# Designing an antibody Fv against UPF0102 protein IAA08_12695

The target was the UPF0102 protein IAA08_12695 from Eubacteriales, possibly a single domain of it.

Target sequence: MGKESYESGKFYERQAVLWLKERGYEILEQNFRSPFGEIDIIARQKSQIVFVEVKYRSGNKWGTPQEAVTRQKKRRISNTALYYMTCYCKEKDRQCRFDVLCTDGKEMTLYKNAFDYCGIQSFF

Starting Fv: VH: EVQLQQSGAELVRPGASVKLSCTASGFSITRYFMHWVKQRPEQGLEWIGRISTFNGVTRYAPKFQDKATITADTSSNTAYLQLSSLTSEDTAVYYCTRSKLMGSSPLAYWGQGTTLTVSS VL: DIQMTQTTSSLSASLGDRVTISCRASQDIYDNLNWYQQKPDGTVKLLIYYASRLQSGVPSRFSGSGSGTDYSLTISNLEQEDIATYFCQQSDSYPWTFGGGTKVEIK

Structure prediction before any mutation:
């Protein structure tokens, strides 16, 4: 189960990269890690840096973007994004957004601006 | 309650400099982008730039690059807009506003505006 | 720079009317479009963000629509308090830019 889940997740992340490239995104990083978490894909769409969480869902229905990514995961992605922009991104002042790319294995759906930054301010 | 309290009206002579302030309450400016927006009479709104006080990164619209300096003082929870070499074109109302830190979030909260008059 | 155009600078309408304000971007802004209301006293409030999402506390008679380069703000049932100037703004790329504004008056 864990081995199959890991390999399936890696497969869908690779498919997500191809899907994004076909739609004009430039891939900057894959599986970017920070002390705070990991981001599946970091891409650029023209003027924006795009942080993408890839989600695999079997079946016919997908929930809302909020249902696809937990509050804790959103916080980890947010903190990792800030780390990336501060320490690794050459274009530190470039605008960014957080997307979720959902797939059932047949189709991919990109939810743009799926959630807002919720990093450091969540520590209160 | 989120509030942005801006400094009072200013009347200045051409060639001078001015520093406008915006004090936040109900949140820490270190957790948001702080922006400044200009509005001249009979004209629309112009985005001047923004600052992230967390990492010190600023961004300016090109036309304000040599006119405006945005700074912040985290200890007083205050953002500043300094305008240099004032001309009549700088006569306007100046708004401070915030957006979420990171992302393309909208300008969700606005200060009351500060009127700057530059007269010879 | 992305230019934002509101071709209608002012309009007059009756109470209860459906009012639509148009906004066009000089290039695709990928739904990164926001609408603001400025009251006569200068107070500015966010109404709509990401083209169609209603800001908390804003009456449901306001709605946003559009995609690509063409966007609209609709007031479905114009009220006295809606006397204001409405601005569109793109947040797709720096510098952020605003439309010229559309002033709404009641007959």

The site combined a helical face around L82 and M85, a strand including C96 and F98, and loops bearing K46, D93, Q95, N113 and Y117. Numbering is sequential along each chain. Antibody residues are labelled heavy or light, and all others belong to the target.

Every complex was modelled, so structures and binding outcomes alike are predictions, not measurements. Each candidate was built on the working design, the best so far, and compared with it.

## 1. Heavy N55→L

Heavy N55, in CDR-H2, had no steady contact with the target. Taken on its own, the mutation was predicted to disfavor binding, and the starting Fv remained the working design.

The candidate could not be placed reliably on the target, so contacts offered no explanation. Leucine may have suited the loop less well than a small polar residue.

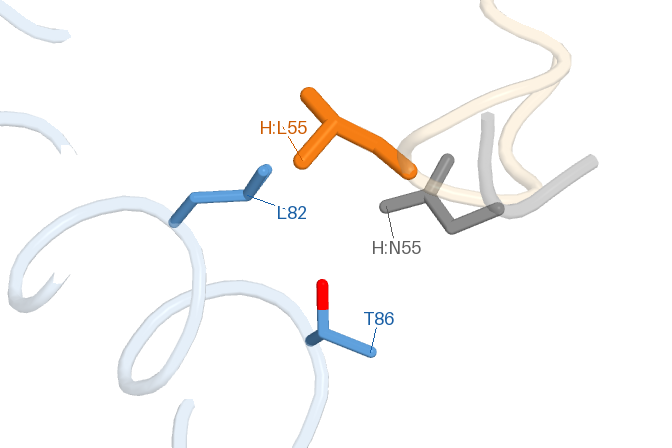
Heavy N55→L laid onto the earlier design's pose near L82 and T86, with the old side chain gray, the new one orange and target residues blue. Here and below, any dashes link polar atoms that lie close in one sampled model; a bond that most other predictions lack is treated as absent in the text.

## 2. Light Y30→D

Light Y30, in CDR-L1, lay against Q45 and K46 and hydrogen-bonded to K46. The mutation was computed to be favorable for binding and entered the working design.

The aspartate rested against K112 and formed a salt bridge with it. K46 found new partners in the light D28 backbone and the light D92 side chain. Negative charge probably suited this lysine-bearing edge of the site.

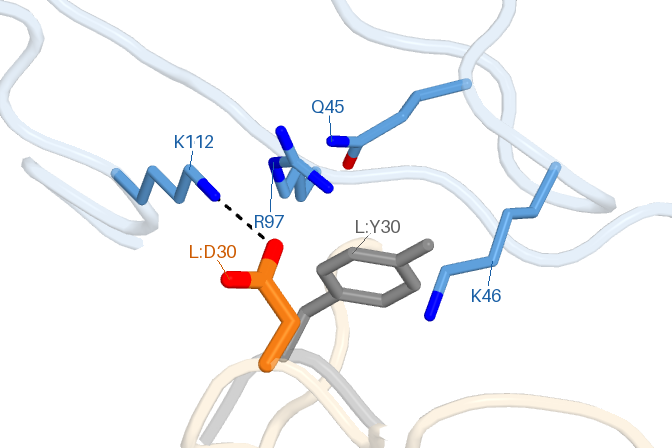
Light Y30→D with target Q45, K46, R97 and K112.

## 3. Light Y94→R

Light Y94, in CDR-L3, packed against Q95. The variant was expected to bind much more weakly than the working design and was dropped.

The arginine made a salt bridge and a backbone hydrogen bond with D93. However, neither this position nor light W96 now packed against Q95, and light D92 lost its backbone bond to Q48. Aromatic packing around Q95 was apparently worth more than an added charge pair.

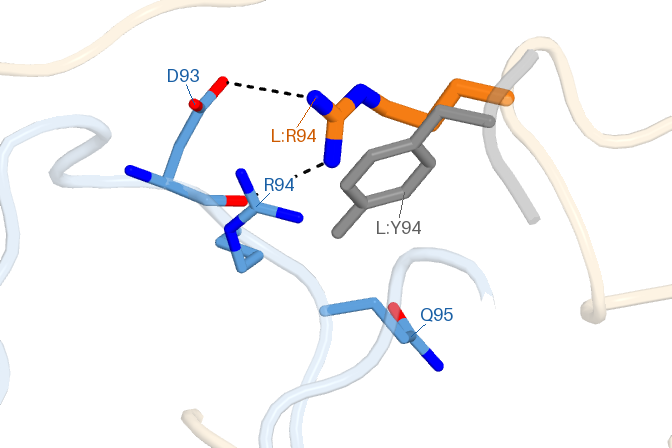
Light Y94→R with target D93, R94 and Q95.

## 4. Heavy V57→K, heavy G103→S, light W96→T

Heavy V57 touched K92 and D93, heavy G103 in CDR-H3 bonded backbone to backbone with C96, and light W96 both packed and hydrogen-bonded with Q95. With all three mutations, the Fv fell far below the working design in predicted binding and was not kept.

No dependable pose emerged. Separate parts of the interface had changed together, so no single mutation could be blamed.

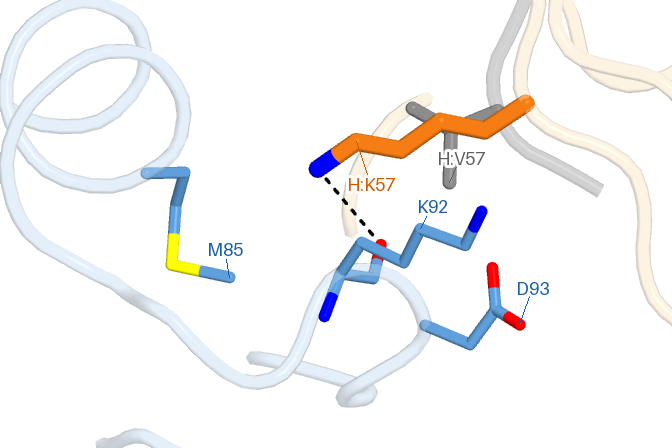
Heavy V57→K with target M85, K92 and D93.

## 5. Heavy N55→F, heavy G56→R, light D30→Y

In the working design, heavy N55 grazed T86, heavy G56 had no steady partner, and light D30 paired with K112. Per the model, binding moved sharply downward, and the working design stood.

The binding mode was again uncertain. Restoring tyrosine undid the mutation of candidate 2 and probably cost something. Bulkier residues may also have strained CDR-H2, but their share was unknown.

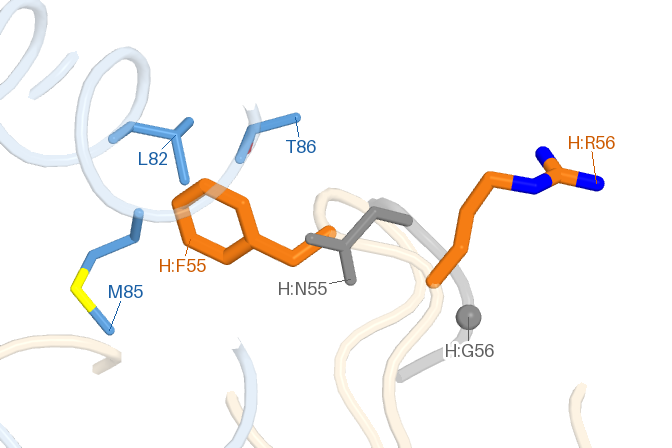
Heavy N55→F and G56→R laid onto the earlier design's pose near target L82, M85 and T86.

## 6. Light W96→T

Here the tryptophan that packed and hydrogen-bonded with Q95 was replaced alone. The computed result was weaker binding, so light W96 stayed.

Threonine made no steady contact, and heavy S104 also lost its bond to Q95. New bonds elsewhere, to R97 and S47, did not compensate. The small side chain was probably unable to reach Q95. The loss was milder than in candidate 4, suggesting that the heavy mutations there had added to it.

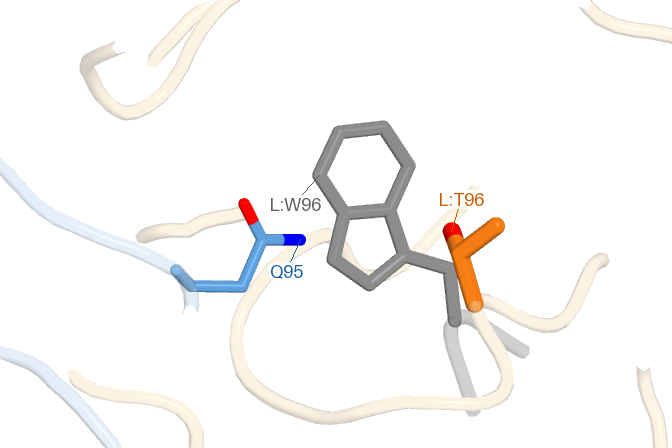
Light W96→T with target Q95.

## 7. Heavy R50→N, heavy T58→S, heavy R59→N

All three CDR-H2 residues faced D93: heavy R50 bonded to its backbone, heavy T58 brushed it, and heavy R59 packed against it and formed a salt bridge. Together, the mutations appeared to disfavor binding in the model and were discarded.

Of the new residues, only heavy N59 reached D93, and only faintly. Short, neutral side chains probably could not replace the reach and charge of the arginines, though the effects were not separated.

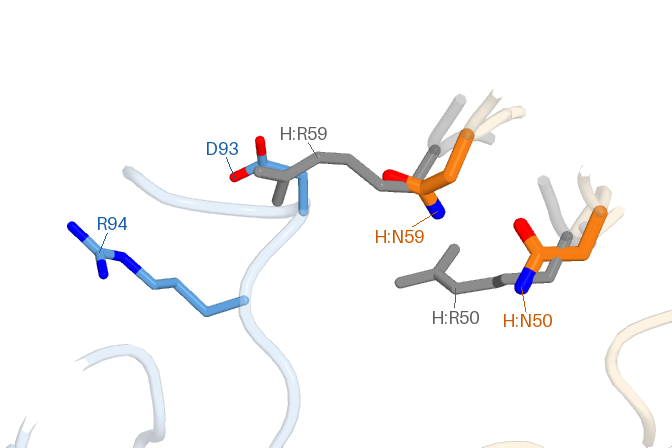
Heavy R59→N and R50→N with target D93 and R94.

## 8. Light D92→Y

Light D92, in CDR-L3, formed a salt bridge with K46 and a backbone hydrogen bond to Q48. The mutation was predicted to be favorable for binding and was carried forward.

Tyrosine gave up the salt bridge, while its backbone bonded to S47 and Q48. CDR-H3 also changed partners. Heavy M102 left F51 and gained a backbone bond with Y117, and heavy S104 traded Q48 and Q95 for D116. The benefit may have come from this reseating more than from the ring itself.

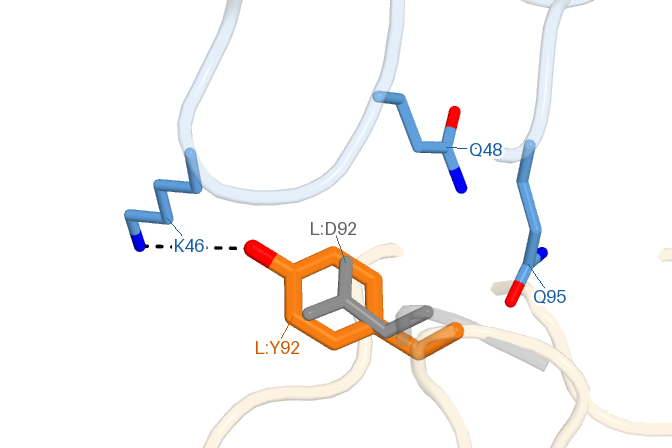
Light D92→Y with target K46, Q48 and Q95.

## 9. Heavy F54→L

Heavy F54, in CDR-H2, rested on L82 of the helix. The variant was expected to bind more weakly than the working design and was set aside.

Leucine still touched L82 and also reached F124, but CDR-H3 lost its recently gained bonds to D116 and Y117. The broader aromatic ring may have helped hold the heavy chain in the position those bonds required.

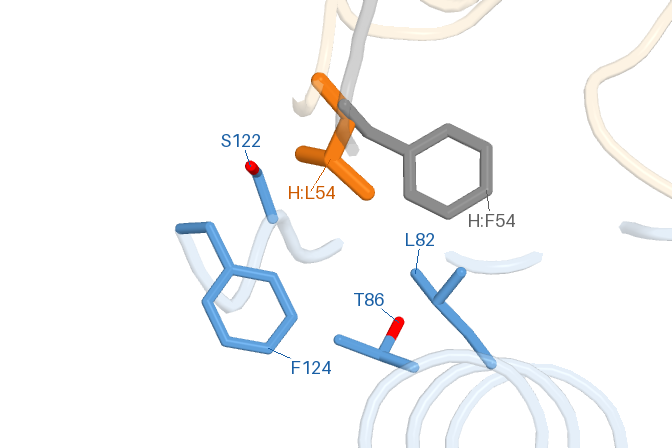
Heavy F54→L with target L82, T86, S122 and F124.

## 10. Heavy R31→S, heavy L101→I, heavy S105→T

Heavy R31 in CDR-H1 lay against Q121. In CDR-H3, heavy L101 packed on Y117, while heavy S105 had no steady contact. Carrying these mutations, the Fv outperformed the working design in predicted binding and replaced it.

Isoleucine kept the packing on Y117, and neither of the other new residues engaged the target steadily. The contacts did not explain the gain. Branching near the backbone may have stiffened CDR-H3, but no mutation could be credited individually.

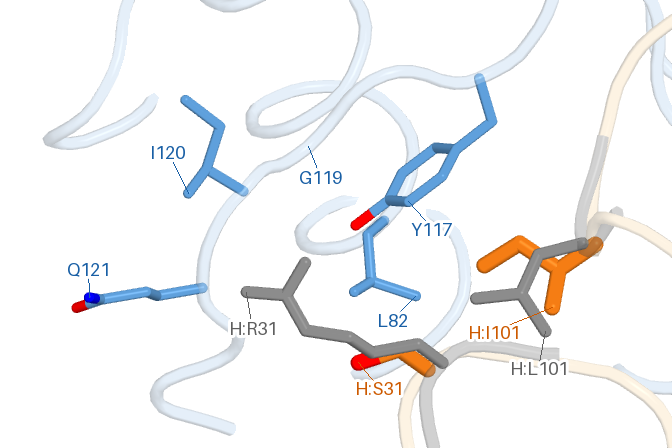
Heavy L101→I and R31→S with target L82, Y117, I120 and Q121.

## 11. Light Y50→L, light S91→R, light Y92→L

Light Y50, in CDR-L2, packed against N113, while the backbones of light S91 and Y92 bonded to Q95 and Q48, respectively. Modelled binding moved downward, and none of the mutations was kept.

Light L50 and R91 retained the old contacts, and the light L92 backbone switched to S47 and Q95. Heavy R50 lost D93, and heavy M102 exchanged M85 for F51. The combination may have nudged the heavy chain into a less favorable position.

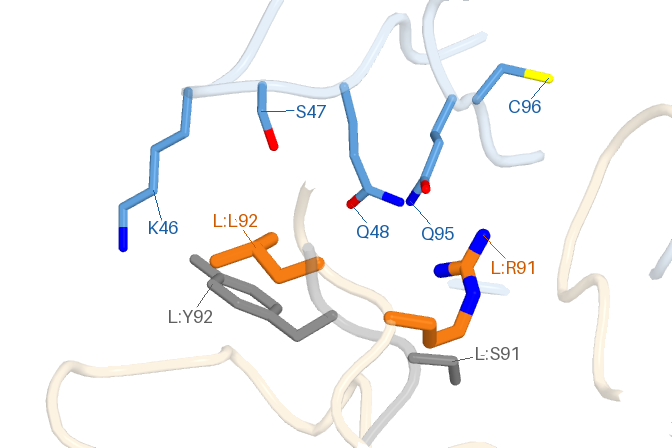
Light Y92→L and S91→R with target K46, S47, Q48, Q95 and C96.

## 12. Light R53→Y

Light R53, in CDR-L2, hydrogen-bonded to the backbone of N113. Much weaker binding was computed for this mutation, and the arginine was retained.

Tyrosine lost that bond and only skimmed Q66. A long, flexible hydrogen-bond donor probably suited the N113 backbone in a way that a rigid ring could not.

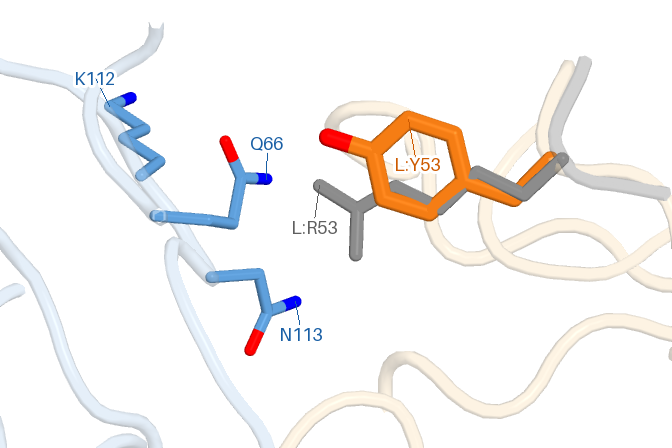
Light R53→Y with target Q66, K112 and N113.

## 13. Heavy M102→L, heavy G103→Y, light Y50→R

Heavy M102 nestled among A81, L82, M85, C96, F98 and Y117, and bonded to the Y117 backbone. Heavy G103 paired with the C96 backbone, and light Y50 touched N113. As a set, the mutations were predicted to disfavor binding strongly, so the working design was unchanged.

The model found no convincing placement. Branched leucine may have fitted the pocket poorly, or tyrosine may have crowded the strand. Both candidates that replaced heavy G103 lacked a reliable pose, but neither isolated that change.

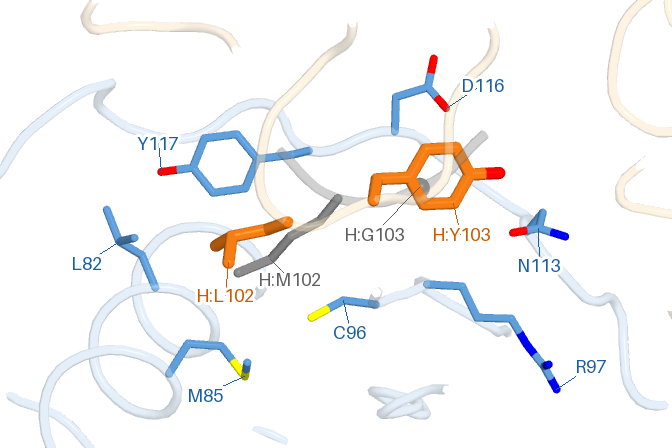
Heavy M102→L and G103→Y with target L82, M85, C96, R97 and Y117.

## 14. Heavy R59→S

Heavy R59 formed a salt bridge with D93. The mutation was unfavorable for predicted binding and was not adopted.

Serine made no steady contact, and heavy R50 lost its bond to the D93 backbone as well. In keeping with candidate 7, a long, positive side chain here seemed to secure the D93 loop.

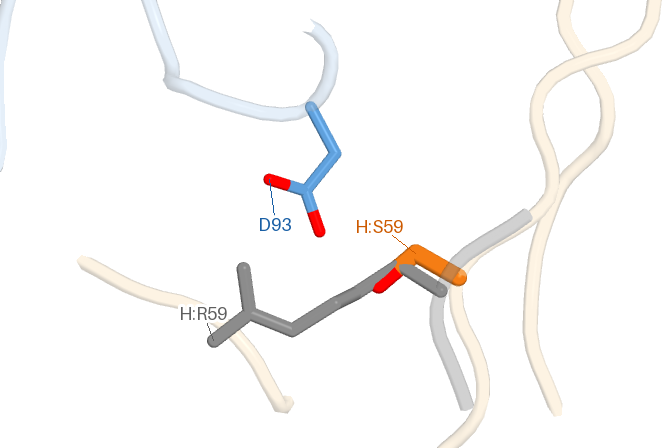
Heavy R59→S with target D93.

## 15. Heavy V57→T

Heavy V57 packed against D93. The variant was expected to bind about as well as the working design, which kept its valine.

Threonine, similar in shape but more polar, made only glancing contact with D93. This packing probably contributed little.

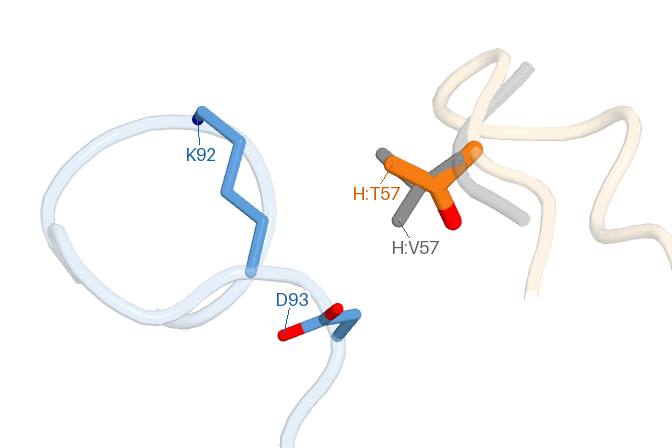
Heavy V57→T with target K92 and D93.

## 16. Heavy R50→I, heavy S104→A, light S91→P

Heavy R50 bonded to the D93 backbone. Heavy S104 reached N113 and D116 through its backbone, and D116 through its hydroxyl too. The light S91 backbone bonded to Q95. This Fv greatly underperformed the working design in modelled binding and was dropped.

Alanine and proline kept the backbone bonds, but the hydroxyl bond was gone and isoleucine made no steady contact. Light Y92 and Y94 also lost backbone bonds to Q48 and Q95. Missing polar groups and an altered CDR-L3 may both have contributed.

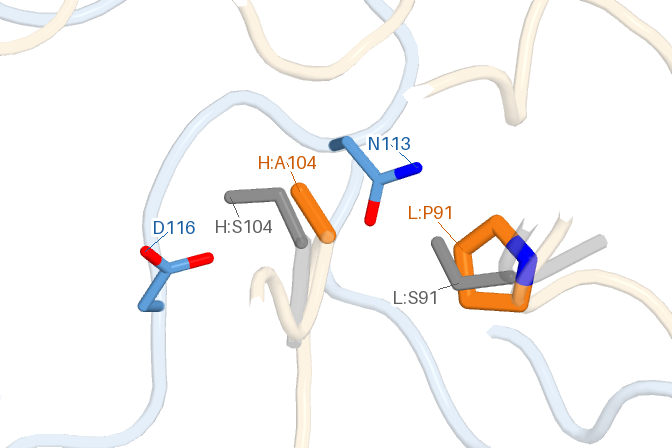
Heavy S104→A and light S91→P with target N113 and D116.

## What the target wants from a binder

The best design was candidate 10, which carried light Y30→D and D92→Y with heavy R31→S, L101→I and S105→T. Its interface was modelled with confidence, and it was predicted to bind far better than the starting Fv.

Final sequence: VH: EVQLQQSGAELVRPGASVKLSCTASGFSITSYFMHWVKQRPEQGLEWIGRISTFNGVTRYAPKFQDKATITADTSSNTAYLQLSSLTSEDTAVYYCTRSKIMGSTPLAYWGQGTTLTVSS VL: DIQMTQTTSSLSASLGDRVTISCRASQDIDDNLNWYQQKPDGTVKLLIYYASRLQSGVPSRFSGSGSGTDYSLTISNLEQEDIATYFCQQSYSYPWTFGGGTKVEIK

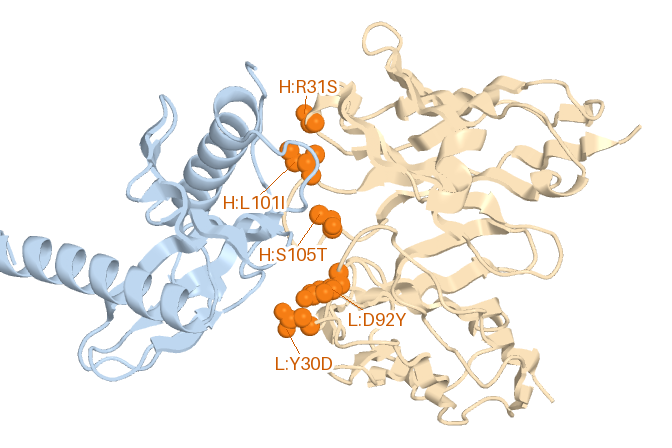
The final complex, with the target pale blue, the binder pale orange and side chains that differ from the start as orange spheres.

The predictions favored a hydrophobic center, with heavy M102 between the helix and strand, heavy I101 on Y117 and aromatic heavy F54 on L82. Beside it, heavy G103 paired with the C96 backbone and heavy S104 bonded to D116. Of these positions, only heavy 54 was tested alone.

Around the center, they favored aromatic light Y94 and W96 against Q95, tyrosine at light 92, an acid at light 30 for K112, and arginine at light 53 for the N113 backbone. D93 was best served by arginine at heavy 59, alongside heavy R50. Heavy 57 accepted valine or threonine.

The predictions argued against replacing the aromatics around Q95, removing those arginines, or putting large hydrophobic residues at heavy 55. More tentatively, they discouraged enlarging heavy G103 or trading established packing for a new salt bridge.